Designing a small helical binder for a bacterial mRNA interferase

How does a protein grip a patch where greasy side chains sit beside a negative charge and exposed backbone? It has to cover the nonpolar surface without stranding polar groups that would otherwise bond to water. That is the problem at this site on a bacterial mRNA interferase, an enzyme that cuts RNA.

Target sequence: MHIKRGHLYIVDFNPRVRTKPGKLRPALVVQSNLVNEAGYPSTIVIPTTSKLIDDPGILRYRLPKGTGALDCDSDLLLGQLIAVANESFSKELGALPESAIEEIERRIKTILSL

Starting binder, 74 residues: SKKEKELEKLEKEYKKKAKELIKNGASRKEIVTLLRKFNKKAKEIFAGENETPKDKQAQYSALLRLIEEIEKLQ

The predicted pose of the binder on its target:
């Protein structure tokens, strides 16, 4: 599977718990494609949640149903960047629009003081 | 260690190759090819039954330093 920045993937966030199902969620890849294509073994992602809240502020970015092939309205949890092993990726969903990527990047820069 | 010295020599060699490629107007595809060749050769230095987490960290740290050098040159 080719892991690409700006695309959503189904990722298993708890693959070590063999006595219960893994925690499969859509996640956005934000790691540099130069790093991804060079063969680095892990990838930095932003997870989603379908548990929406009112007035989410800067820490969440709304992805309406259908965005990147999502099957329901979701929020990207912009404060929860996490590195996952490449083996935790199971399925590519789809790309986000360029305008969404630009806004997500702007918010990440603010959140990380870059 | 002997393997770490080999890795250092490989990293120095590939930094020189990267500088030359970029000077000659290398495409993104050429840069990715260089990085994948480096990663493969670095992995081969540490190939064996007793590859440790420290060995993997050294390998990937060298890859990231090479990427950082390439980004500075562009």
């Amino acid at each position: 599977m080719h892991i690409k920045r700006g695309h959503l993937y189904i990722v298993d966030f708890n693959p070590r718990v063999r006595t219960k199902p893994g925690k499969l969620r859509p996640a956005l890849v934000v790691q540099s494609n130069l790093v991804n294509e060079a063969g680095y073994p892990s990838t930095i992602v932003i997870p989603t949640t379908s548990k929406l809240i009112d007035d989410p502020g800067i820490l969440r970015y709304r992805l309406p149903k259908g965005t990147g092939a999502l099957d329901c309205d979701s929020d990207l949890l912009l404060g929860q960047l996490i590195a996952v092993a490449n083996e935790s990726f199971s399925k590519e969903l789809g790309a986000l629009p360029e305008s969404a990527i630009e806004e997500i990047e702007r918010r990440i820069k603010t959140i990380l003081s870059l | 260690s002997k393997k770490e010295k080999e890795l250092e020599k490989l990293e120095k060699e590939y930094k020189k190759k990267a500088k030359e490629l970029i000077k000659n107007g290398a495409s993104r595809k050429e840069i990715v090819t260089l990085l994948r060749k480096f990663n493969k050769k670095a992995k081969e230095i540490f190939a064996g039954e007793n590859e440790t987490p420290k060995d993997k960290q050294a390998q990937y740290s060298a890859l990231l330093r090479l990427i950082e050098e390439i980004e500075k040159l562009q």

The site comprises the target's helical Asn33, Leu34, Val35, Glu37 and Ala38, with Ser32, Gly39, Tyr40 and Pro41 in loops. The binder faces it with helix 2 and helix 3. Every structure and binding effect here is predicted by computer, and none is measured. Each candidate carries mutations in the binder and is compared with the baseline, the best design so far.

Q: In the starting binder, Arg28 forms a salt bridge with target Glu37, Leu35 rests on target Leu34 and Ala38, Asn39 hydrogen-bonds to that alanine's backbone, and Glu71 grazes target Leu34. Does combining R28Y, L35F, N39Y and E71F sacrifice predicted binding strength?

A: Yes, a great deal is sacrificed, and no reliable bound structure emerges. Four new aromatic rings may be too much bulk, but none can be blamed individually.

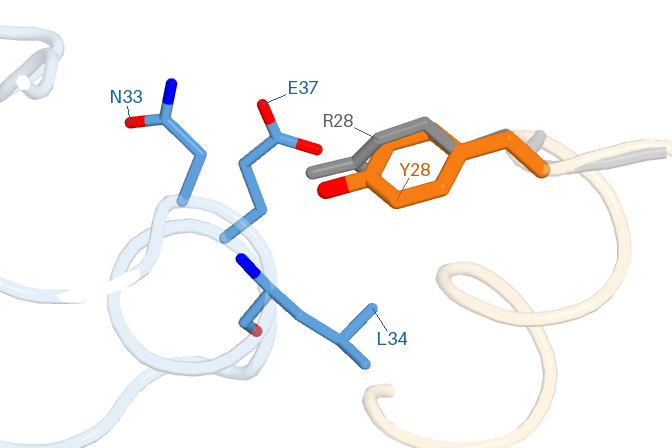
R28Y near target Asn33, Leu34 and Glu37, with the old side chain gray, the new one orange and target residues blue. In every panel, a dashed line is a polar contact in that particular model; the description keeps to bonds found in a majority of the models.

Q: On helix 3, Tyr60 covers target Tyr40 and Pro41, Leu63 meets target Ala38, Ile67 meets target Leu34 and Val35, and Glu71 lies at the edge. Up, down or flat: where do Y60Q, L63H, I67F and E71D send predicted binding?

A: Sharply down, with no dependable placement on the target. Adding polarity and reshaping this largely nonpolar face probably spoils its fit.

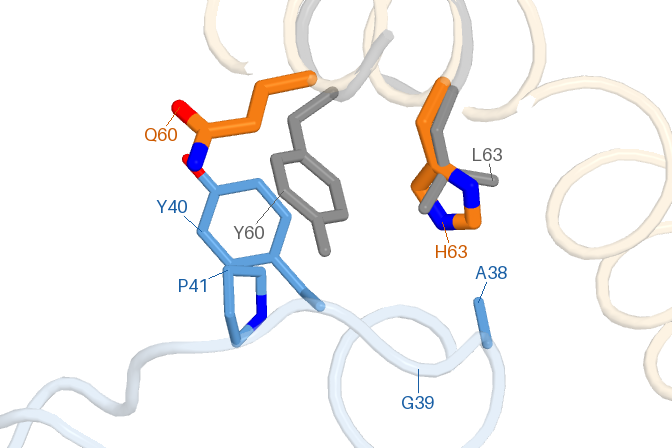
Y60Q and L63H beside target Ala38, Gly39, Tyr40 and Pro41.

Q: Binder Arg28 and Val32 both engage target Glu37, Leu64 lies against target Val35 and Tyr40, and Glu71 skims target Leu34. Does the R28K, V32I, L64V, E71D candidate enhance modelled binding?

A: No, it greatly reduces it, and the docking becomes uncertain. Each swap preserves chemical class but changes length, so reach may matter as much as character.

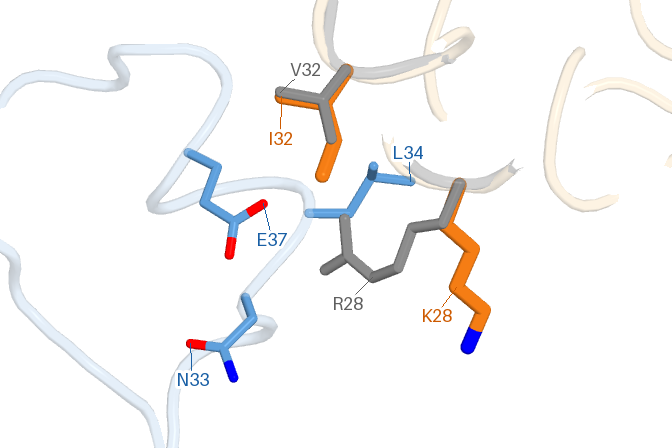
V32I and R28K with target Asn33, Leu34 and Glu37.

Q: Binder Arg28 pairs with target Glu37, while Arg36 bonds to that glutamate's backbone and touches target Ala38. Leu64 contacts target Val35 and Tyr40, and Glu51, in a loop, has no steady partner. If we make R28Y, R36Q, E51V and L64M, do we lose predicted affinity?

A: No, we gain it, and this becomes the baseline. Tyr28 hydrogen-bonds to target Glu37 and the backbone of target Leu34. Gln36 keeps the backbone bond but leaves target Ala38, Met64 keeps the leucine's partners, and Val51 stays out of contact. Tyrosine's hydroxyl can both donate and accept hydrogen bonds, which may compensate for the salt bridge, though the credit belongs to the set. R28Y also appears in the first candidate, so its company evidently matters.

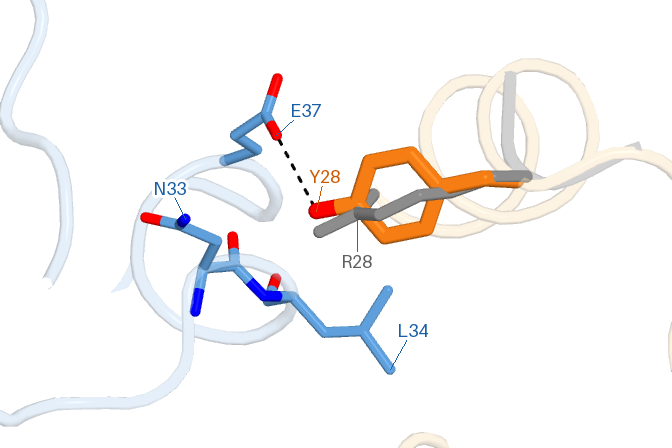
R28Y alongside target Asn33, Leu34 and Glu37.

Q: Binder Tyr60 sits on target Tyr40 and Pro41, and Glu71 brushes target Leu34. The binder's own Leu34 and Glu44, on helix 2, make no lasting contact. What is the predicted effect of L34F, E44D, Y60S and E71M on affinity?

A: Affinity increases, and all four are carried forward. Ser60 retains the tyrosine's partners, Met71 still only brushes the target, and Phe34 and Asp44 remain unengaged. Elsewhere, binder Tyr28 settles against target Leu34, Gln36 reaches target Ala38, and Asn39 bonds to the backbone of target Gly39. Perhaps the smaller side chain at 60 lets the helices seat differently, but no candidate isolates it.

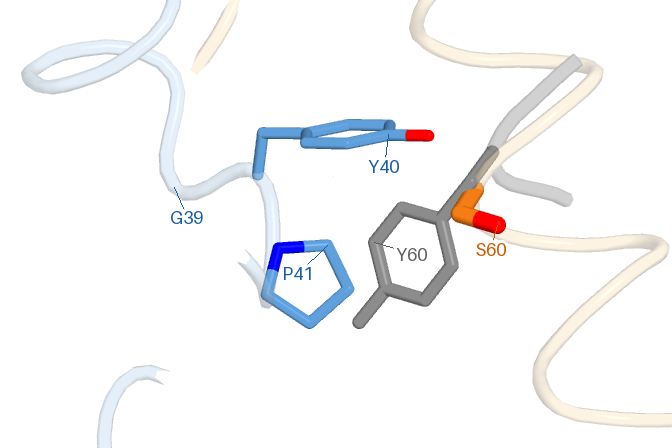
Y60S next to target Gly39, Tyr40 and Pro41.

Q: Binder Tyr28 now bonds to and lies against target Leu34 and Glu37. Ile31 grazes that leucine, Asn39 bonds to target Gly39, and Ile67 touches target Val35. Is predicted binding enhanced by Y28F, I31R, N39V and I67F?

A: No, it is much diminished, with no convincing complex. Phenylalanine and valine side chains cannot hydrogen-bond, and arginine brings charge near a leucine. Any of these could contribute.

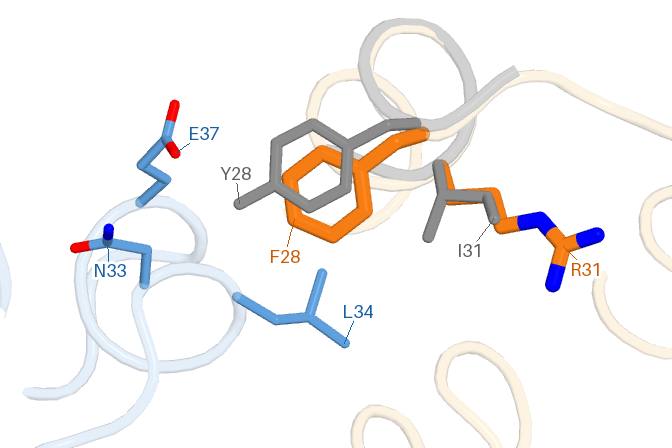
Y28F and I31R near target Asn33, Leu34 and Glu37.

Q: Binder Tyr28 holds target Leu34 and Glu37, Ser60 meets target Tyr40 and Pro41, Met64 meets target Val35 and Tyr40, and Met71 skims the rim. Do Y28N, S60K, M64L and M71A sacrifice computed binding strength?

A: Yes, heavily, and the binder's position is left in doubt. Asparagine probably lacks tyrosine's reach, while lysine puts a charge beside the target's rings.

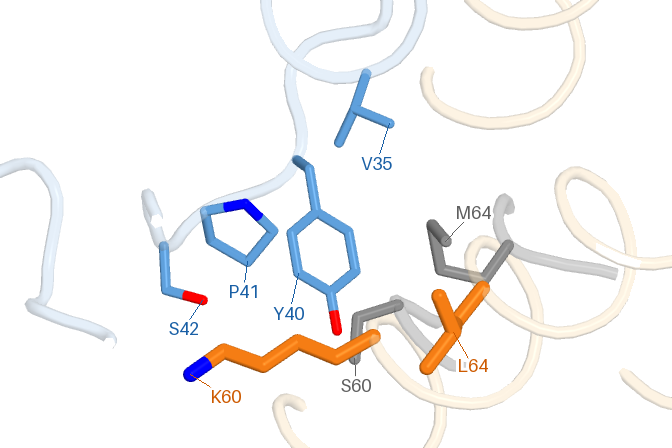
S60K and M64L with target Val35, Tyr40, Pro41 and Ser42.

Q: Binder Tyr28 and Val32 flank target Glu37, Asn39 bonds to target Gly39, and Leu63 rests on target Ala38 and Tyr40. Do Y28R, V32L, N39E and L63F move predicted binding up, down or not at all?

A: Far down, without a trustworthy pose. Arginine is tolerated at 28 in the starting design, so suspicion also falls on the added bulk at 32 and 63, and on glutamate, which cannot donate a hydrogen bond when charged.

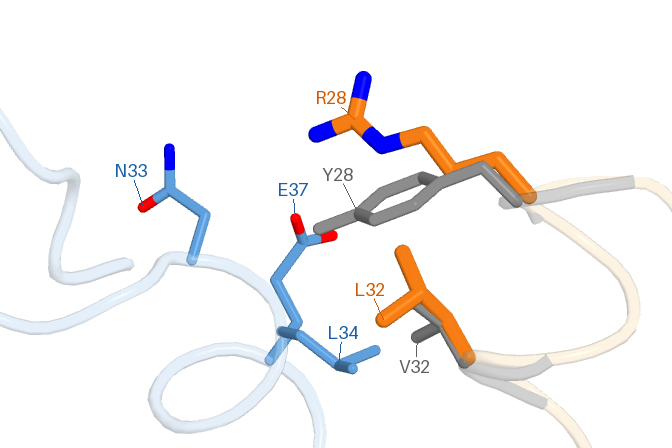
Y28R and V32L beside target Asn33, Leu34 and Glu37.

Q: Binder Tyr28 and Leu35 share target Leu34. Leu35 and Gln36 touch target Ala38, Gln36 bonds to target Glu37, and Ser60 meets target Tyr40 and Pro41. Does the Y28M, L35V, Q36R, S60V candidate enhance expected binding?

A: No, it reduces it severely, and no binding arrangement stands out. Losing the hydroxyl at 28 while shortening 35 plausibly loosens helix 2's hold.

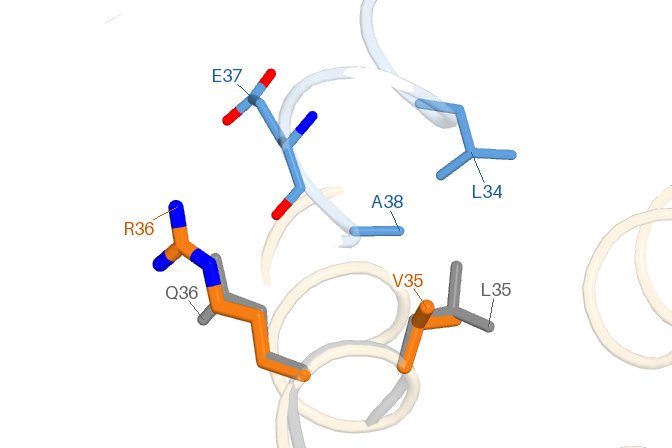
Q36R and L35V near target Leu34, Glu37 and Ala38.

Q: Binder Tyr28 and Leu35 contact target Leu34, Met64 and Ile67 contact target Val35, and Met64 also reaches target Tyr40. If we make Y28Q, L35W, M64E and I67L, do we lose modelled affinity?

A: Yes, affinity falls steeply, and the complex cannot be placed with confidence. Tryptophan may crowd the interface, and burying glutamate against nonpolar groups is usually costly.

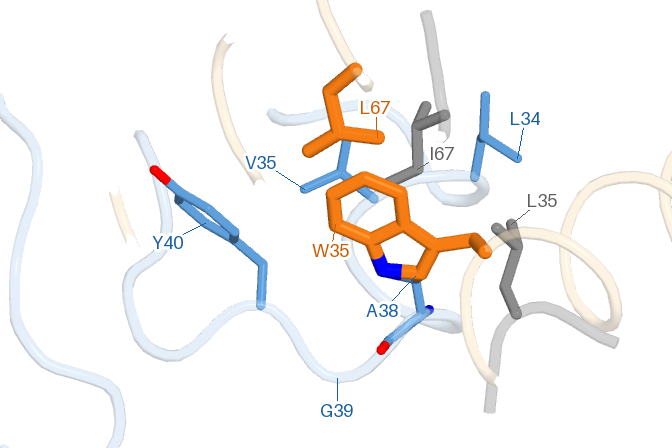
L35W and I67L with target Leu34, Val35, Ala38, Gly39 and Tyr40.

Q: Along helix 2, Tyr28, Val32 and Gln36 engage target Glu37, while Leu35 covers target Leu34 and Ala38. How do Y28L, V32H, L35V and Q36I affect predicted affinity?

A: Affinity decreases greatly, leaving no credible bound model. The hydrogen-bonding side chains at 28 and 36 are both gone, and histidine at 32 apparently cannot make up for the changes.

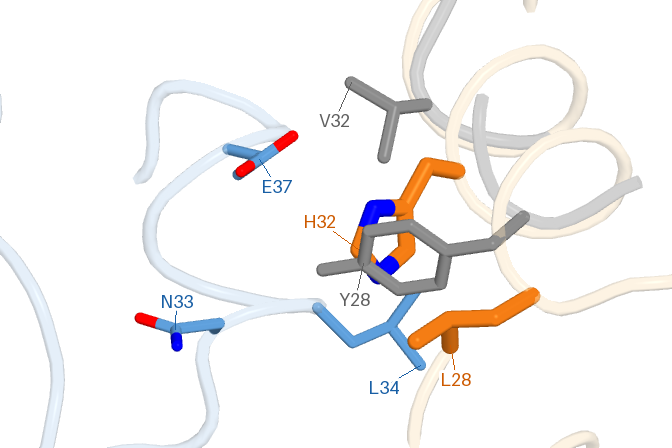
V32H and Y28L beside target Asn33, Leu34 and Glu37.

Q: Binder Glu68, on helix 3, has no steady contact with the target. Is computed binding enhanced by E68M alone?

A: Yes, enhanced, and the mutation joins the baseline. Met68 makes no steady contact either. Binder Tyr28 gains a bond to the backbone of target Asn33, while Gln36 leaves target Ala38 and Asn39 loses its bond to target Gly39. The contacts do not readily explain the gain. Removing a charge or favoring the helix might act indirectly.

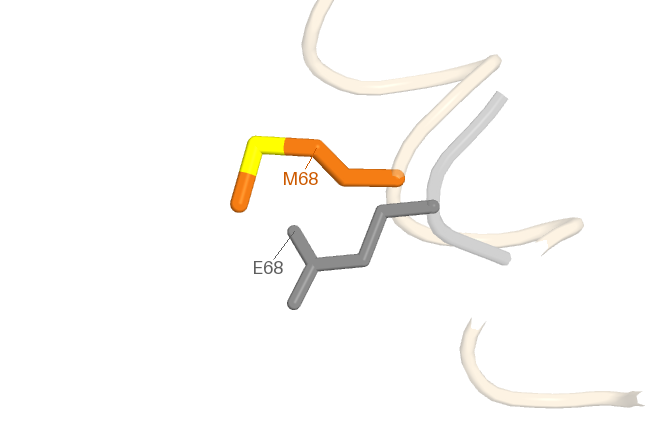
E68M on the binder, with no target residue close enough to be drawn.

Q: Binder Leu63 nestles against target Ala38 and Tyr40. Does L63Y sacrifice predicted binding strength?

A: Yes, drastically, and this single change leaves the pose uncertain. A rigid ring with a polar tip probably cannot fit the space that leucine fills.

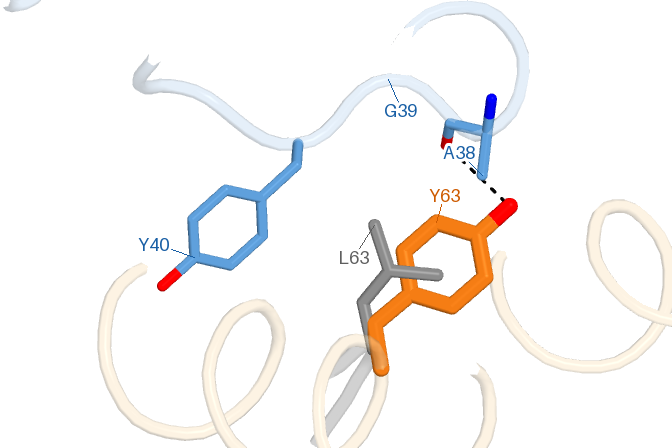
L63Y near target Ala38, Gly39 and Tyr40.

Q: Binder Tyr28 bonds to target Asn33, Leu34 and Glu37, and Ile31 grazes that leucine. Ser60 and Met64 touch target Tyr40, with the serine also on target Pro41. Up, down or flat: what is predicted for Y28L, I31V, S60I and M64I?

A: Well down, with no secure docking. Leucine cannot reproduce the tyrosine's hydrogen bonds, and isoleucines, branched near the backbone, may sit awkwardly on helix 3.

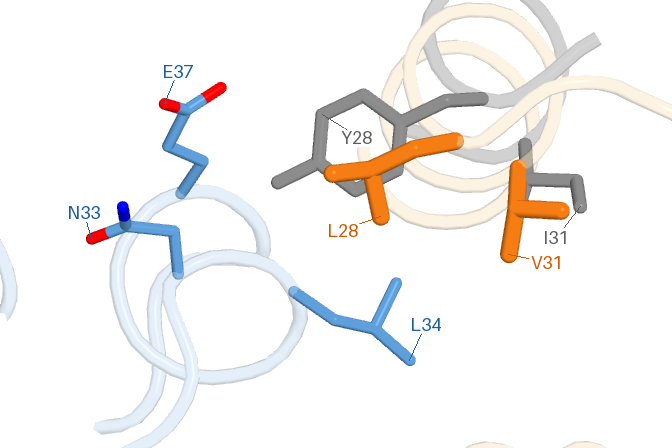
Y28L and I31V with target Asn33, Leu34 and Glu37.

Q: Binder Leu35 lies on target Leu34 and Ala38. Does L35I enhance modelled binding?

A: No, it reduces it. Ile35 touches the same residues, but binder Tyr28 loses its bond to target Asn33. Since the side chains are isomers, shape is the likely cause: the shifted branch may nudge helix 2.

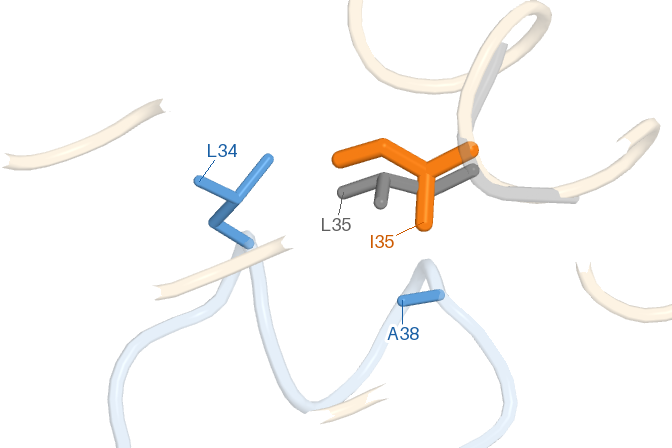
L35I beside target Leu34 and Ala38.

Q: Binder Gln36 bonds to the backbone of target Glu37, Ser60 and Met64 meet target Tyr40, Ser60 also meets target Pro41, and Met71 now rests on target Leu34. If we make Q36R, S60E, M64L and M71E, do we lose predicted affinity?

A: Yes, it falls a long way. Arg36 keeps the bond and adds target Ala38, and Glu60 and Leu64 keep their positions' partners. Glu71, however, only grazes target Ser32 and Leu34. Binder Tyr28 lets go of that leucine, and Ile67 leaves target Ala38. New negative charges beside nonpolar patches may unseat the binder.

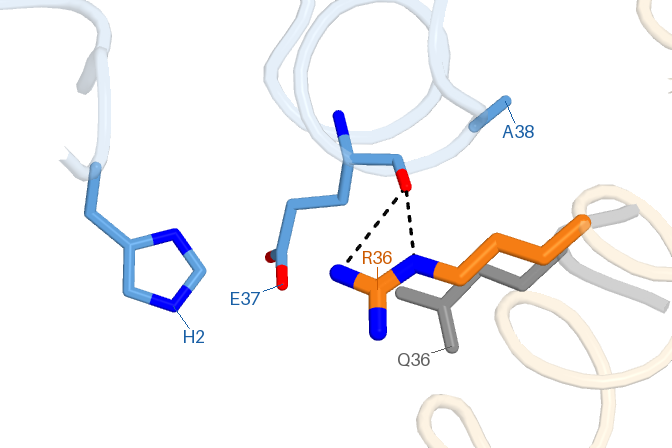
Q36R with target His2, Glu37 and Ala38.

Q: Binder Tyr28, Val32 and Gln36 surround target Glu37, and Met64 leans on target Tyr40. What do Y28K, V32L, Q36I and M64K do to expected affinity?

A: Affinity decreases markedly, and no reliable complex forms in the model. Lys28 could pair with the glutamate, but that may not offset the lost backbone bonds and a charge at 64.

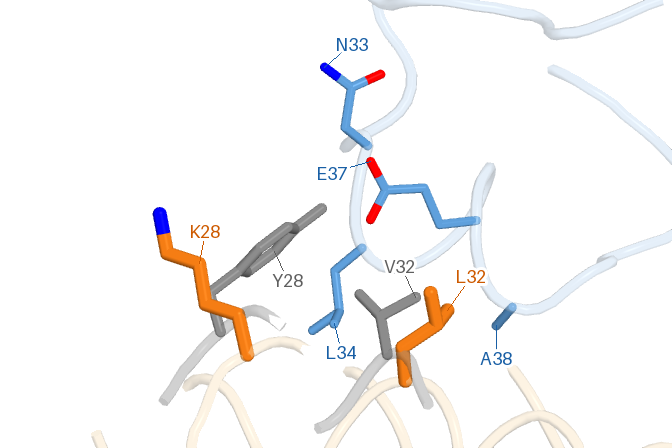
Y28K and V32L near target Asn33, Leu34, Glu37 and Ala38.

The best design is the E68M candidate, which also carries R28Y, L34F, R36Q, E44D, E51V, Y60S, L64M and E71M. It is predicted to bind far better than the start, with a confidently modelled interface.

Final binder: SKKEKELEKLEKEYKKKAKELIKNGASYKEIVTFLQKFNKKAKDIFAGENVTPKDKQAQSSALMRLIMEIMKLQ

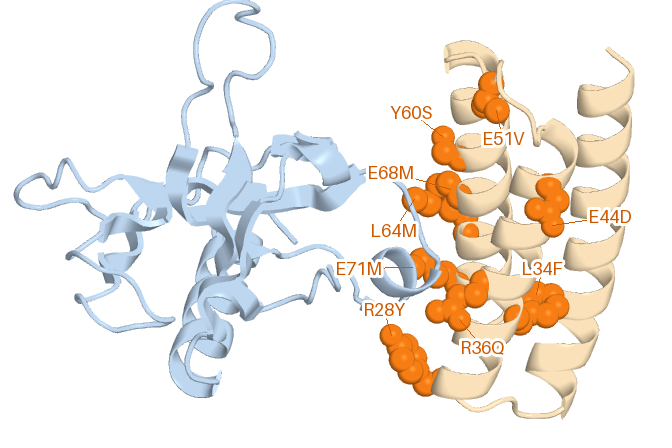
The final complex, with the target pale blue, the binder pale orange and side chains that differ from the start as orange spheres.

What does this target want? On helix 2, the predictions favor neutral hydrogen-bonding groups. Binder Tyr28 bonds to target Glu37 and the backbone of Asn33 and Leu34, while Gln36 bonds to the glutamate's backbone. Between them, compact Val32 rests on that glutamate and Leu35 covers target Leu34 and Ala38.

On helix 3, they favor small Ser60 by target Tyr40 and Pro41, followed by a nonpolar row: Leu63 on target Ala38 and Tyr40, Met64 on target Tyr40, Ile67 on target Val35 and Ala38, and Met71 on target Leu34. Methionine is also preferred to glutamate at binder position 68, outside the contact surface.

The clearest things to avoid, each tested alone, are tyrosine at binder position 63 and isoleucine at 35. Candidates that replace Tyr28, put rings at 35 or 67, or add charge at 60 or 64 also fare poorly in the predictions, though always with other mutations that may share the blame.